Biochemist: The target is a 1-acyl-sn-glycerol-3-phosphate acyltransferase from a candidate division Zixibacteria bacterium, and the binder is a nanobody.

The target sequence: MKLFYRFSSAAARIYAKIFYGVRVYGQENLNFEGPALLASNHISLFDPPLLGGMIPFEIHFMAKAELFEKPLFGRLISALNAFPVKRGMIDRRALKISGEILARGGRVLVFPEGTRQKSGILAKPRPGAAKLAIDYNVPVLPICLMNTNRLRHMIFSRNHLKICYGELIDTGSFMPDASEKERIYGLSDKIMAEIANLQEFLKTA

The starting nanobody: DVQLQASGGGSVQAGGSLRLSCVASQNISNFWSMGWYRQVPGSQRERVALIRDDDPFYAGSVEGRFTISRDNAKNSIYLQMNNLKPEDSAVYYCRAVGTKYYWGQGTQVTVSS

Predicted structure:
Amino acid sequence: MKLFYRFSSAAARIYAKIFYGVRVYGQENLNFEGPALLASNHISLFDPPLLGGMIPFEIHFMAKAELFEKPLFGRLISALNAFPVKRGMIDRRALKISGEILARGGRVLVFPEGTRQKSGILAKPRPGAAKLAIDYNVPVLPICLMNTNRLRHMIFSRNHLKICYGELIDTGSFMPDASEKERIYGLSDKIMAEIANLQEFLKTA
Amino acid sequence: DVQLQASGGGSVQAGGSLRLSCVASQNISNFWSMGWYRQVPGSQRERVALIRDDDPFYAGSVEGRFTISRDNAKNSIYLQMNNLKPEDSAVYYCRAVGTKYYWGQGTQVTVSS
Repeated sequence: MKLFYRFSSAAARIYAKIFYGVRVYGQENLNFEGPALLASNHISLFDPPLLGGMIPFEIHFMAKAELFEKPLFGRLISALNAFPVKRGMIDRRALKISGEILARGGRVLVFPEGTRQKSGILAKPRPGAAKLAIDYNVPVLPICLMNTNRLRHMIFSRNHLKICYGELIDTGSFMPDASEKERIYGLSDKIMAEIANLQEFLKTA
Repeated sequence: DVQLQASGGGSVQAGGSLRLSCVASQNISNFWSMGWYRQVPGSQRERVALIRDDDPFYAGSVEGRFTISRDNAKNSIYLQMNNLKPEDSAVYYCRAVGTKYYWGQGTQVTVSS
């Protein structure tokens, strides 16, 4: 793990714990080897830095291309494994970069909903995350975040931000008799259903 | 809570047809996908047909004989089963996918030689 990433991850972790309190469930599910796609619901701009701080290994994530045009900030997020994506589009360069990271044994954070869902209500998944997992034959780690959309109400609160890591979803044997298109849609739905299961758990945790 | 009510099962001779219906208690446009599974006693449920964004998908064993369709106005999906074979005999289940997996009660289909 890069030294600058390690320090920045620790800073984000300490900040989140001090100002918001974080409850983590399913930490044992992070104990795996090899590349993976990390699939999380998306409810706040804080979601990537929170996960970067709380996850003990390097993750890579997409960020809006415009952010990289700011000189110091663009260099900062690049050093923290962000890479650019064009807004609201199938971005073939971002998919290629994601694939290269996965092929090298890296781990990529994606948000299958495609946009932030500030209400916290889970949306119908877009197929892009599932397509990446299938194309590169990597497992998917489902993640659910709760209360990161309510940071203003959560400051100095204890035990209010919640993260749950689910079990890895195998993609290699997923629906082996189905066409590629059906496998992509089926895996998309399965990923979000597992995130929804984690969300239900967190509501009562 | 979502309720799925499957119906239309019955007995038919080989080569015959049946149409299964599944009515949801809520607007089916809110589900991500819906479909049909079938189960023979002692076996796992197997996928028969799925529909997502009006795109139908079929298991190889039923392709060309079965047609899945959706009617949002009636909150229903259908499975038209043509040229039925004895191996199609099973309990057929409707499934909807959203934030949860929802299953209907099964409807028995029996195809005689």

Where is the site?

Structural biologist: With each chain numbered sequentially, without an antibody scheme, it covers the target's helical stretch from K181 to E200 and the loop residues L122 to P125 and M175 to S179. Every structure and binding effect here is a computed estimate, never a measurement.

Biochemist: In the first step, what do the nanobody mutations R52I+Y101H do to the predicted strength of the complex?

Structural biologist: They are predicted to weaken it. R52 in CDR2 forms a salt bridge with target D189, hydrogen-bonds to the P125 backbone and rests against Y185, though it lies near the like-charged K124. Y101 in CDR3 touches target A193. Isoleucine cannot make those polar bonds, but the variant has no reliable placement and either mutation could be responsible.

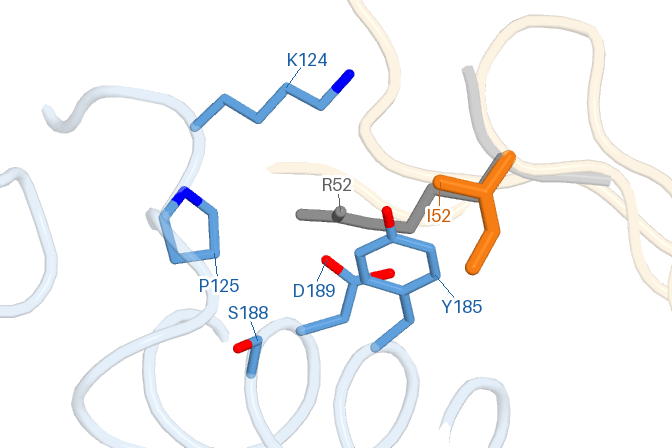
R52I overlaid on the earlier pose near target K124, P125, Y185 and D189, with the old side chain gray, the new one orange and target residues blue. Throughout, dashed lines are the polar contacts of just the one model drawn; only those that persist from model to model count as bonds in the text.

Biochemist: Would R52G be expected to hurt how this binder sticks?

Structural biologist: Yes, it's predicted to hurt, and the docking becomes uncertain. This isolates position 52: arginine's bonds to target D189 and P125 apparently outweigh any repulsion from K124, although glycine may also loosen the loop.

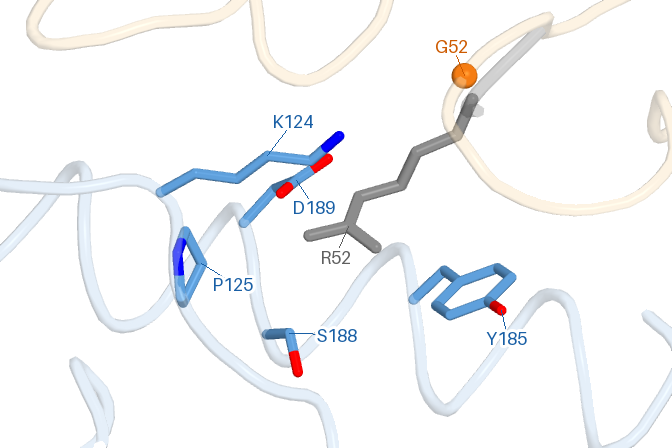
R52G overlaid on the earlier pose, with target K124, P125, Y185 and D189.

Biochemist: Is S33T+K100R expected to enhance or reduce affinity?

Structural biologist: It's expected to enhance it, and becomes the best design so far. In CDR1, T33 keeps serine's hydrogen bond to target D189 while adding a methyl group. In CDR3, K100 touched target E200, whereas R100 has no stable partner. The nanobody's R52 also no longer sits close to target K124, which might help, but neither mutation can be credited alone.

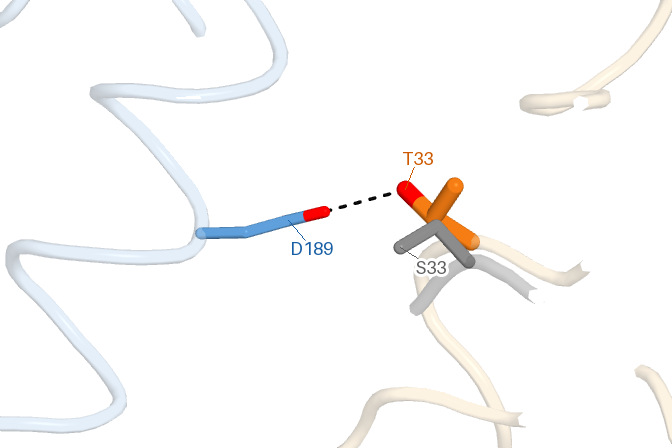
S33T beside target D189.

Biochemist: Would D55A+F57K be predicted to bind less well than that?

Structural biologist: Yes, much weaker binding is predicted, with no dependable pose. In CDR2, D55 pairs with target K181, and F57 lies against K181, E182 and Y185. The mutations remove an acid and an aromatic ring while bringing a positive charge toward K181, all plausibly costly.

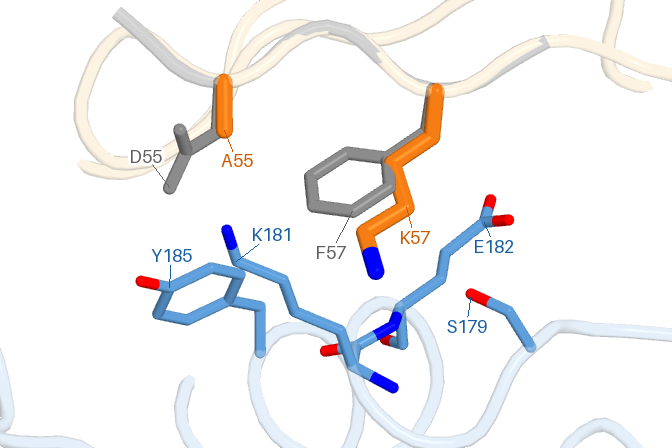
F57K and D55A overlaid on the earlier pose, near target K181, E182 and Y185.

Biochemist: Would ordering D53Y+V97I be expected to give me a better binder?

Structural biologist: No, a far worse one is predicted. D53 in CDR2 makes a salt bridge with target K124, which tyrosine cannot. V97 in CDR3 sits against target D189, where isoleucine might crowd. The variant cannot be placed with confidence, so both reasons are inferences.

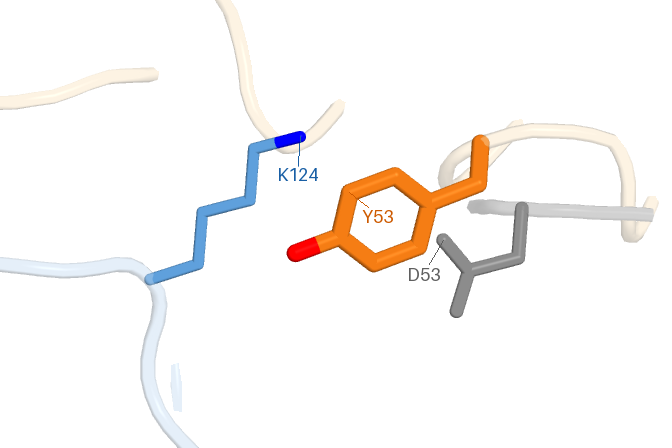
D53Y beside target K124.

Biochemist: Is D53E+T99Q likely to make the binder stickier?

Structural biologist: No, it's predicted to be less sticky, and its position is unresolved. Glutamate keeps the charge that pairs with target K124 but reaches farther. In CDR3, glutamine replaces a compact threonine lying against target L122. Extra length at either position could spoil the fit.

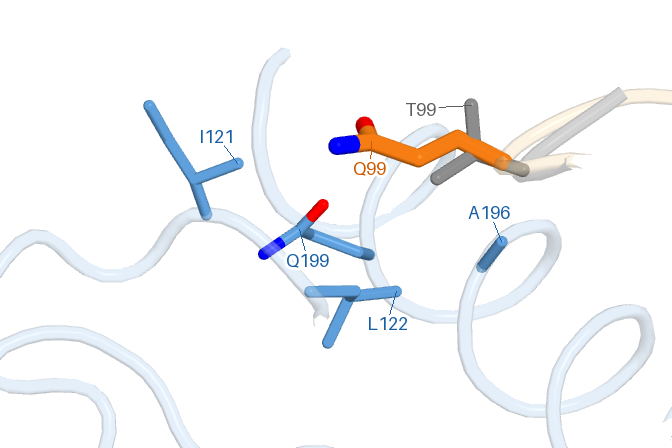
T99Q among target I121, L122, A196 and Q199.

Biochemist: What does D53S+F57Y do to the complex?

Structural biologist: It weakens it greatly in the prediction, leaving no trustworthy pose. Serine gives up the salt bridge to target K124, and tyrosine adds a hydroxyl to the ring beside target K181, E182 and Y185. Their costs can't be separated.

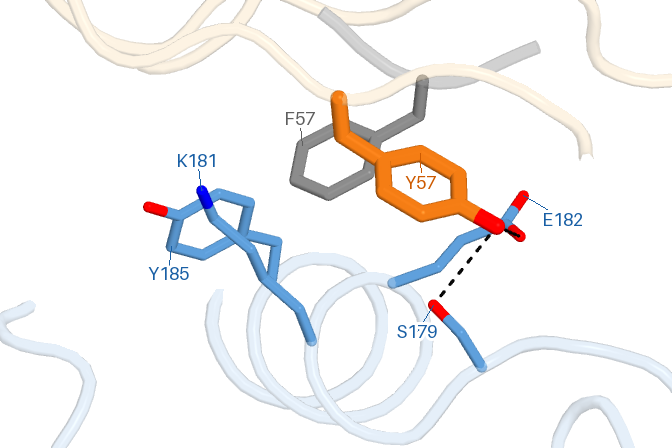
F57Y with target S179, K181, E182 and Y185.

Biochemist: Would R52W+F57V hurt the predicted binding?

Structural biologist: Yes, it's predicted to hurt badly, and no clear arrangement emerges. Tryptophan is bulky and lacks the charge that target D189 attracts, while valine offers much less surface than phenylalanine. Both positions border target Y185, so that patch probably loses its fit.

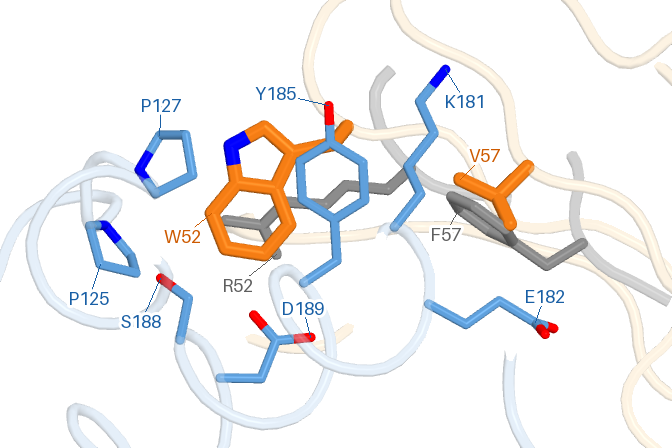
R52W and F57V near target P125, K181, E182, Y185 and D189.

Biochemist: Which way is W32T+L50F expected to move affinity?

Structural biologist: Sharply down, with the computed docking in doubt. W32 in CDR1 spreads across target A123, K124, P125, D189 and M192, linking loop and helix, and threonine is presumably too small for that. L50 in CDR2 only grazes target E182, and phenylalanine's effect there is unclear.

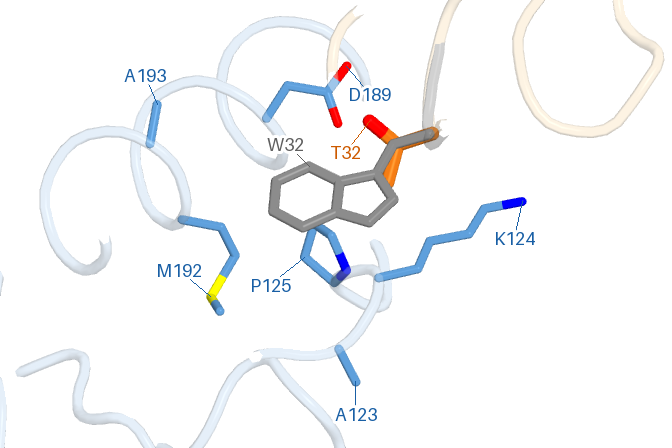
W32T overlaid on the earlier pose, with target A123, K124, P125, D189 and M192.

Biochemist: Is weaker binding predicted for W32R alone?

Structural biologist: Yes, far weaker binding is expected, again without a settled pose. Arginine is large and could in principle pair with target D189, so size alone seems insufficient. I infer that the surface around target P125 and M192 suits a broad, mostly nonpolar ring.

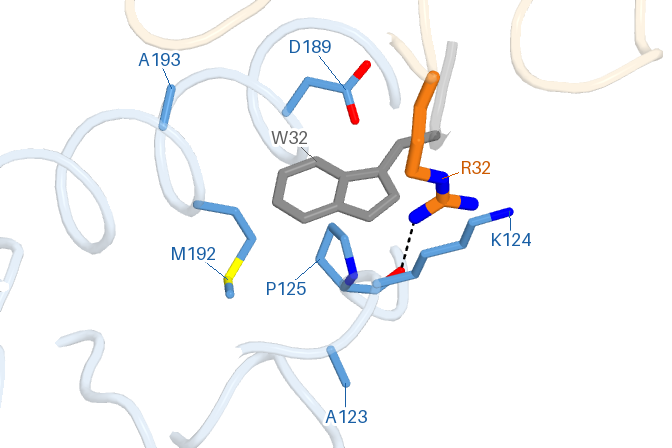
W32R near target A123, K124, P125, D189 and M192.

Biochemist: Is R52D+Y101T expected to be a better binder to order?

Structural biologist: No, it's predicted to be far worse, and its placement is unreliable. Aspartate puts a negative charge where arginine paired with target D189, probably trading attraction for repulsion. Threonine also removes the ring that touched target A193, which may add to the loss.

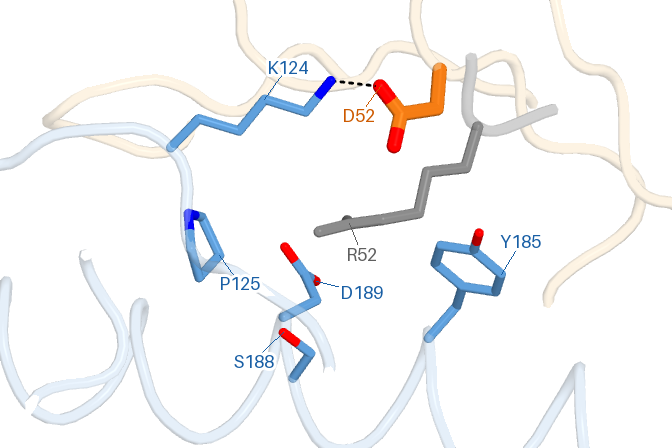
R52D with target K124, P125, Y185 and D189.

Biochemist: Is T99M likely to make it stickier?

Structural biologist: No, it's expected to be less sticky. A nonpolar methionine might seem a good replacement for threonine against target L122, yet the variant finds no convincing pose. Together with the earlier glutamine, this suggests limited room for long side chains.

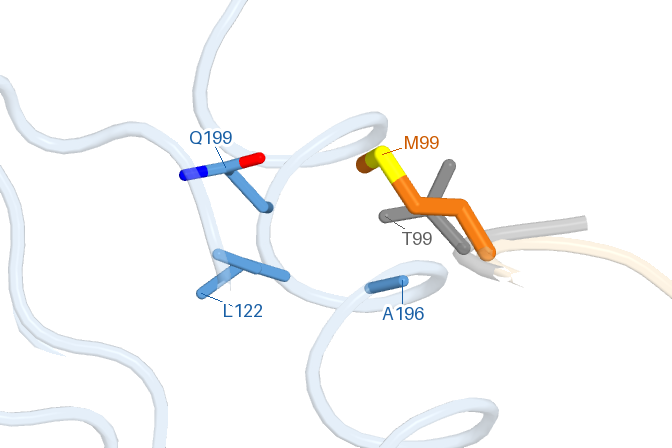
T99M near target L122, A196 and Q199.

Biochemist: What does F31L+T99A do to the modelled strength of the complex?

Structural biologist: It strengthens it in the prediction, making this the best design so far. Position 31 in CDR1 has no consistent target contact with either residue. A99 trades threonine's contact with target L122 for light ones with M192, A193 and A196. Elsewhere, W32 loses target D189, and R52 loses its P125 hydrogen bond and nears K124 again. Those contacts don't explain the gain; a small residue 99 may fit better, but F31L could also contribute.

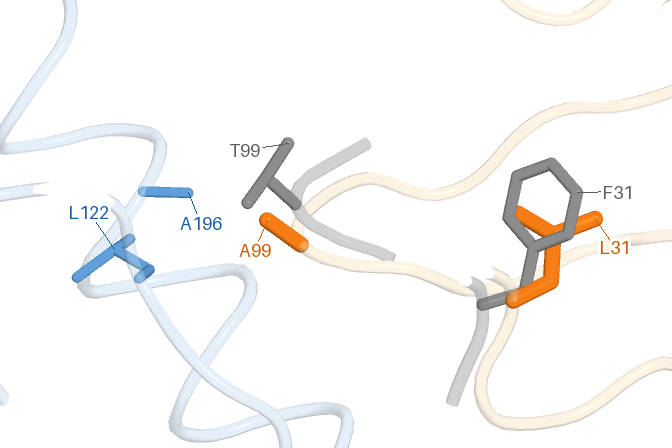
T99A and F31L, with target L122 and A196.

Biochemist: Would W32Q+F57K be expected to hurt how it sticks?

Structural biologist: Yes, it's predicted to hurt severely, and the docking is uncertain. Flexible polar side chains replace both the ring over target A123 to P125 and M192 and the ring against K181, E182 and Y185. That presumably sacrifices much of the buried surface.

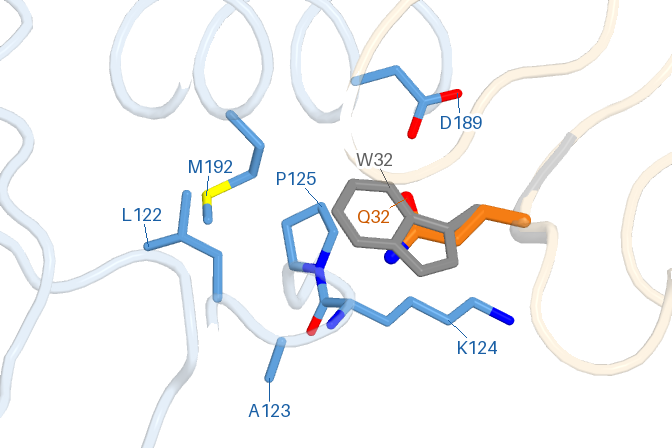
W32Q overlaid on the earlier pose, near target A123, K124, P125 and M192.

Biochemist: Is F57T+A99S expected to enhance or reduce affinity?

Structural biologist: It's expected to reduce it greatly. T57 touches and hydrogen-bonds to target E182 but loses K181 and Y185. S99 keeps alanine's light contacts and brushes target L122. R52 regains its bond to target P125, and D55 gains contact with K181 and a hydrogen bond to Y185. The new bonds apparently cannot replace the ring, though serine may share the blame.

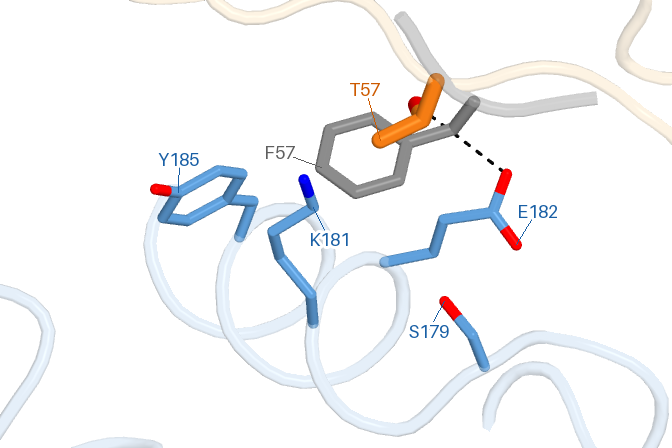
F57T with target S179, K181, E182 and Y185.

Biochemist: Would F57Y+Y58N be expected to bind less well than the best design so far?

Structural biologist: Yes, much weaker binding is predicted. Y57 retains phenylalanine's partners, and N58 in CDR2 skims target E182 where tyrosine had no lasting contact. D55 gains contact and a hydrogen bond with target Y185, and R52 bonds to P125 and clears K124. Framework R47 stops resting against target E182, though their salt bridge remains. So large a loss isn't obvious from these contacts, and either mutation might cause it.

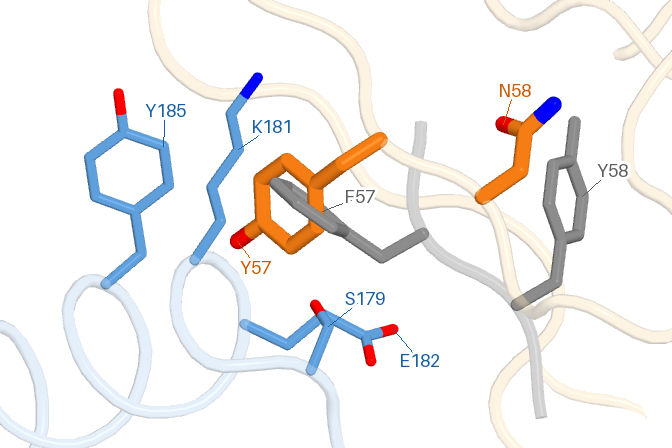
F57Y and Y58N near target K181, E182 and Y185.

Biochemist: Would ordering G98R be expected to give me a better binder?

Structural biologist: Yes, a far better one is predicted, and it is carried forward. Neither glycine nor arginine at this CDR3 position makes a persistent target contact, but nearby R100 now hydrogen-bonds to the backbone of target A196. The effect looks indirect: replacing a flexible glycine may steady the loop.

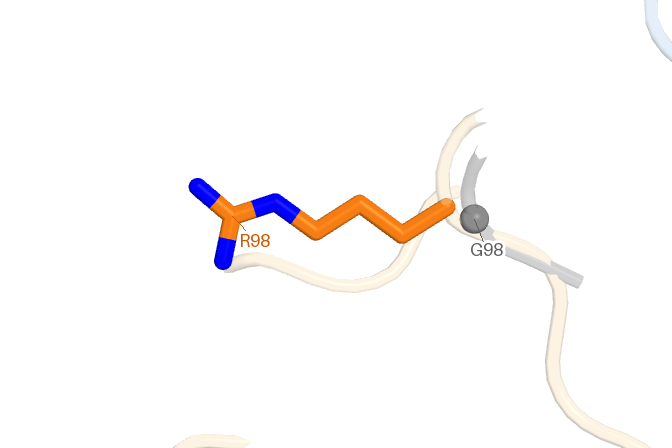
G98R, with no target residue close enough to be drawn.

Biochemist: Which design is best overall?

Structural biologist: That last one, carrying F31L+S33T+G98R+T99A+K100R. Its modelled interface is confident, with A99 now against target L122, and its predicted binding is far better than the starting nanobody's.

The final sequence: DVQLQASGGGSVQAGGSLRLSCVASQNISNLWTMGWYRQVPGSQRERVALIRDDDPFYAGSVEGRFTISRDNAKNSIYLQMNNLKPEDSAVYYCRAVRARYYWGQGTQVTVSS

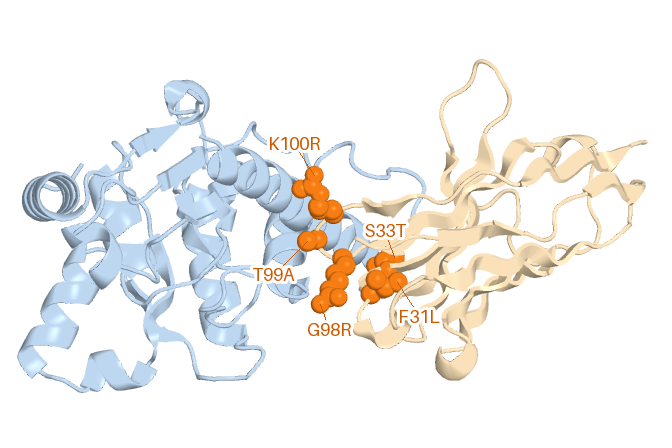
The whole final complex, with the target pale blue, the binder pale orange and side chains that differ from the start as orange spheres.

Biochemist: So what does this target want from a binder?

Structural biologist: The predictions favor aromatic rings surrounded by matched charges. The nanobody's W32 covers the target's A123 to P125 loop and M192, while F57 lies against K181, E182 and Y185. R52 pairs with target D189, and T33 offers that same acid a hydroxyl. D53 and D55 meet target K124 and K181, and R47 meets E182. Single mutations support keeping W32 and R52; the case for F57 and the aspartates rests on paired mutations, and that for R47 on contacts alone.

In CDR3, they favor arginine over glycine at 98 and a compact residue such as alanine at 99, with R100 reaching the target's A196 backbone, V97 beside D189 and Y101 against A193. They argue against long side chains at 99, removing or reversing the paired charges, and giving up either central ring, even in exchange for new hydrogen bonds.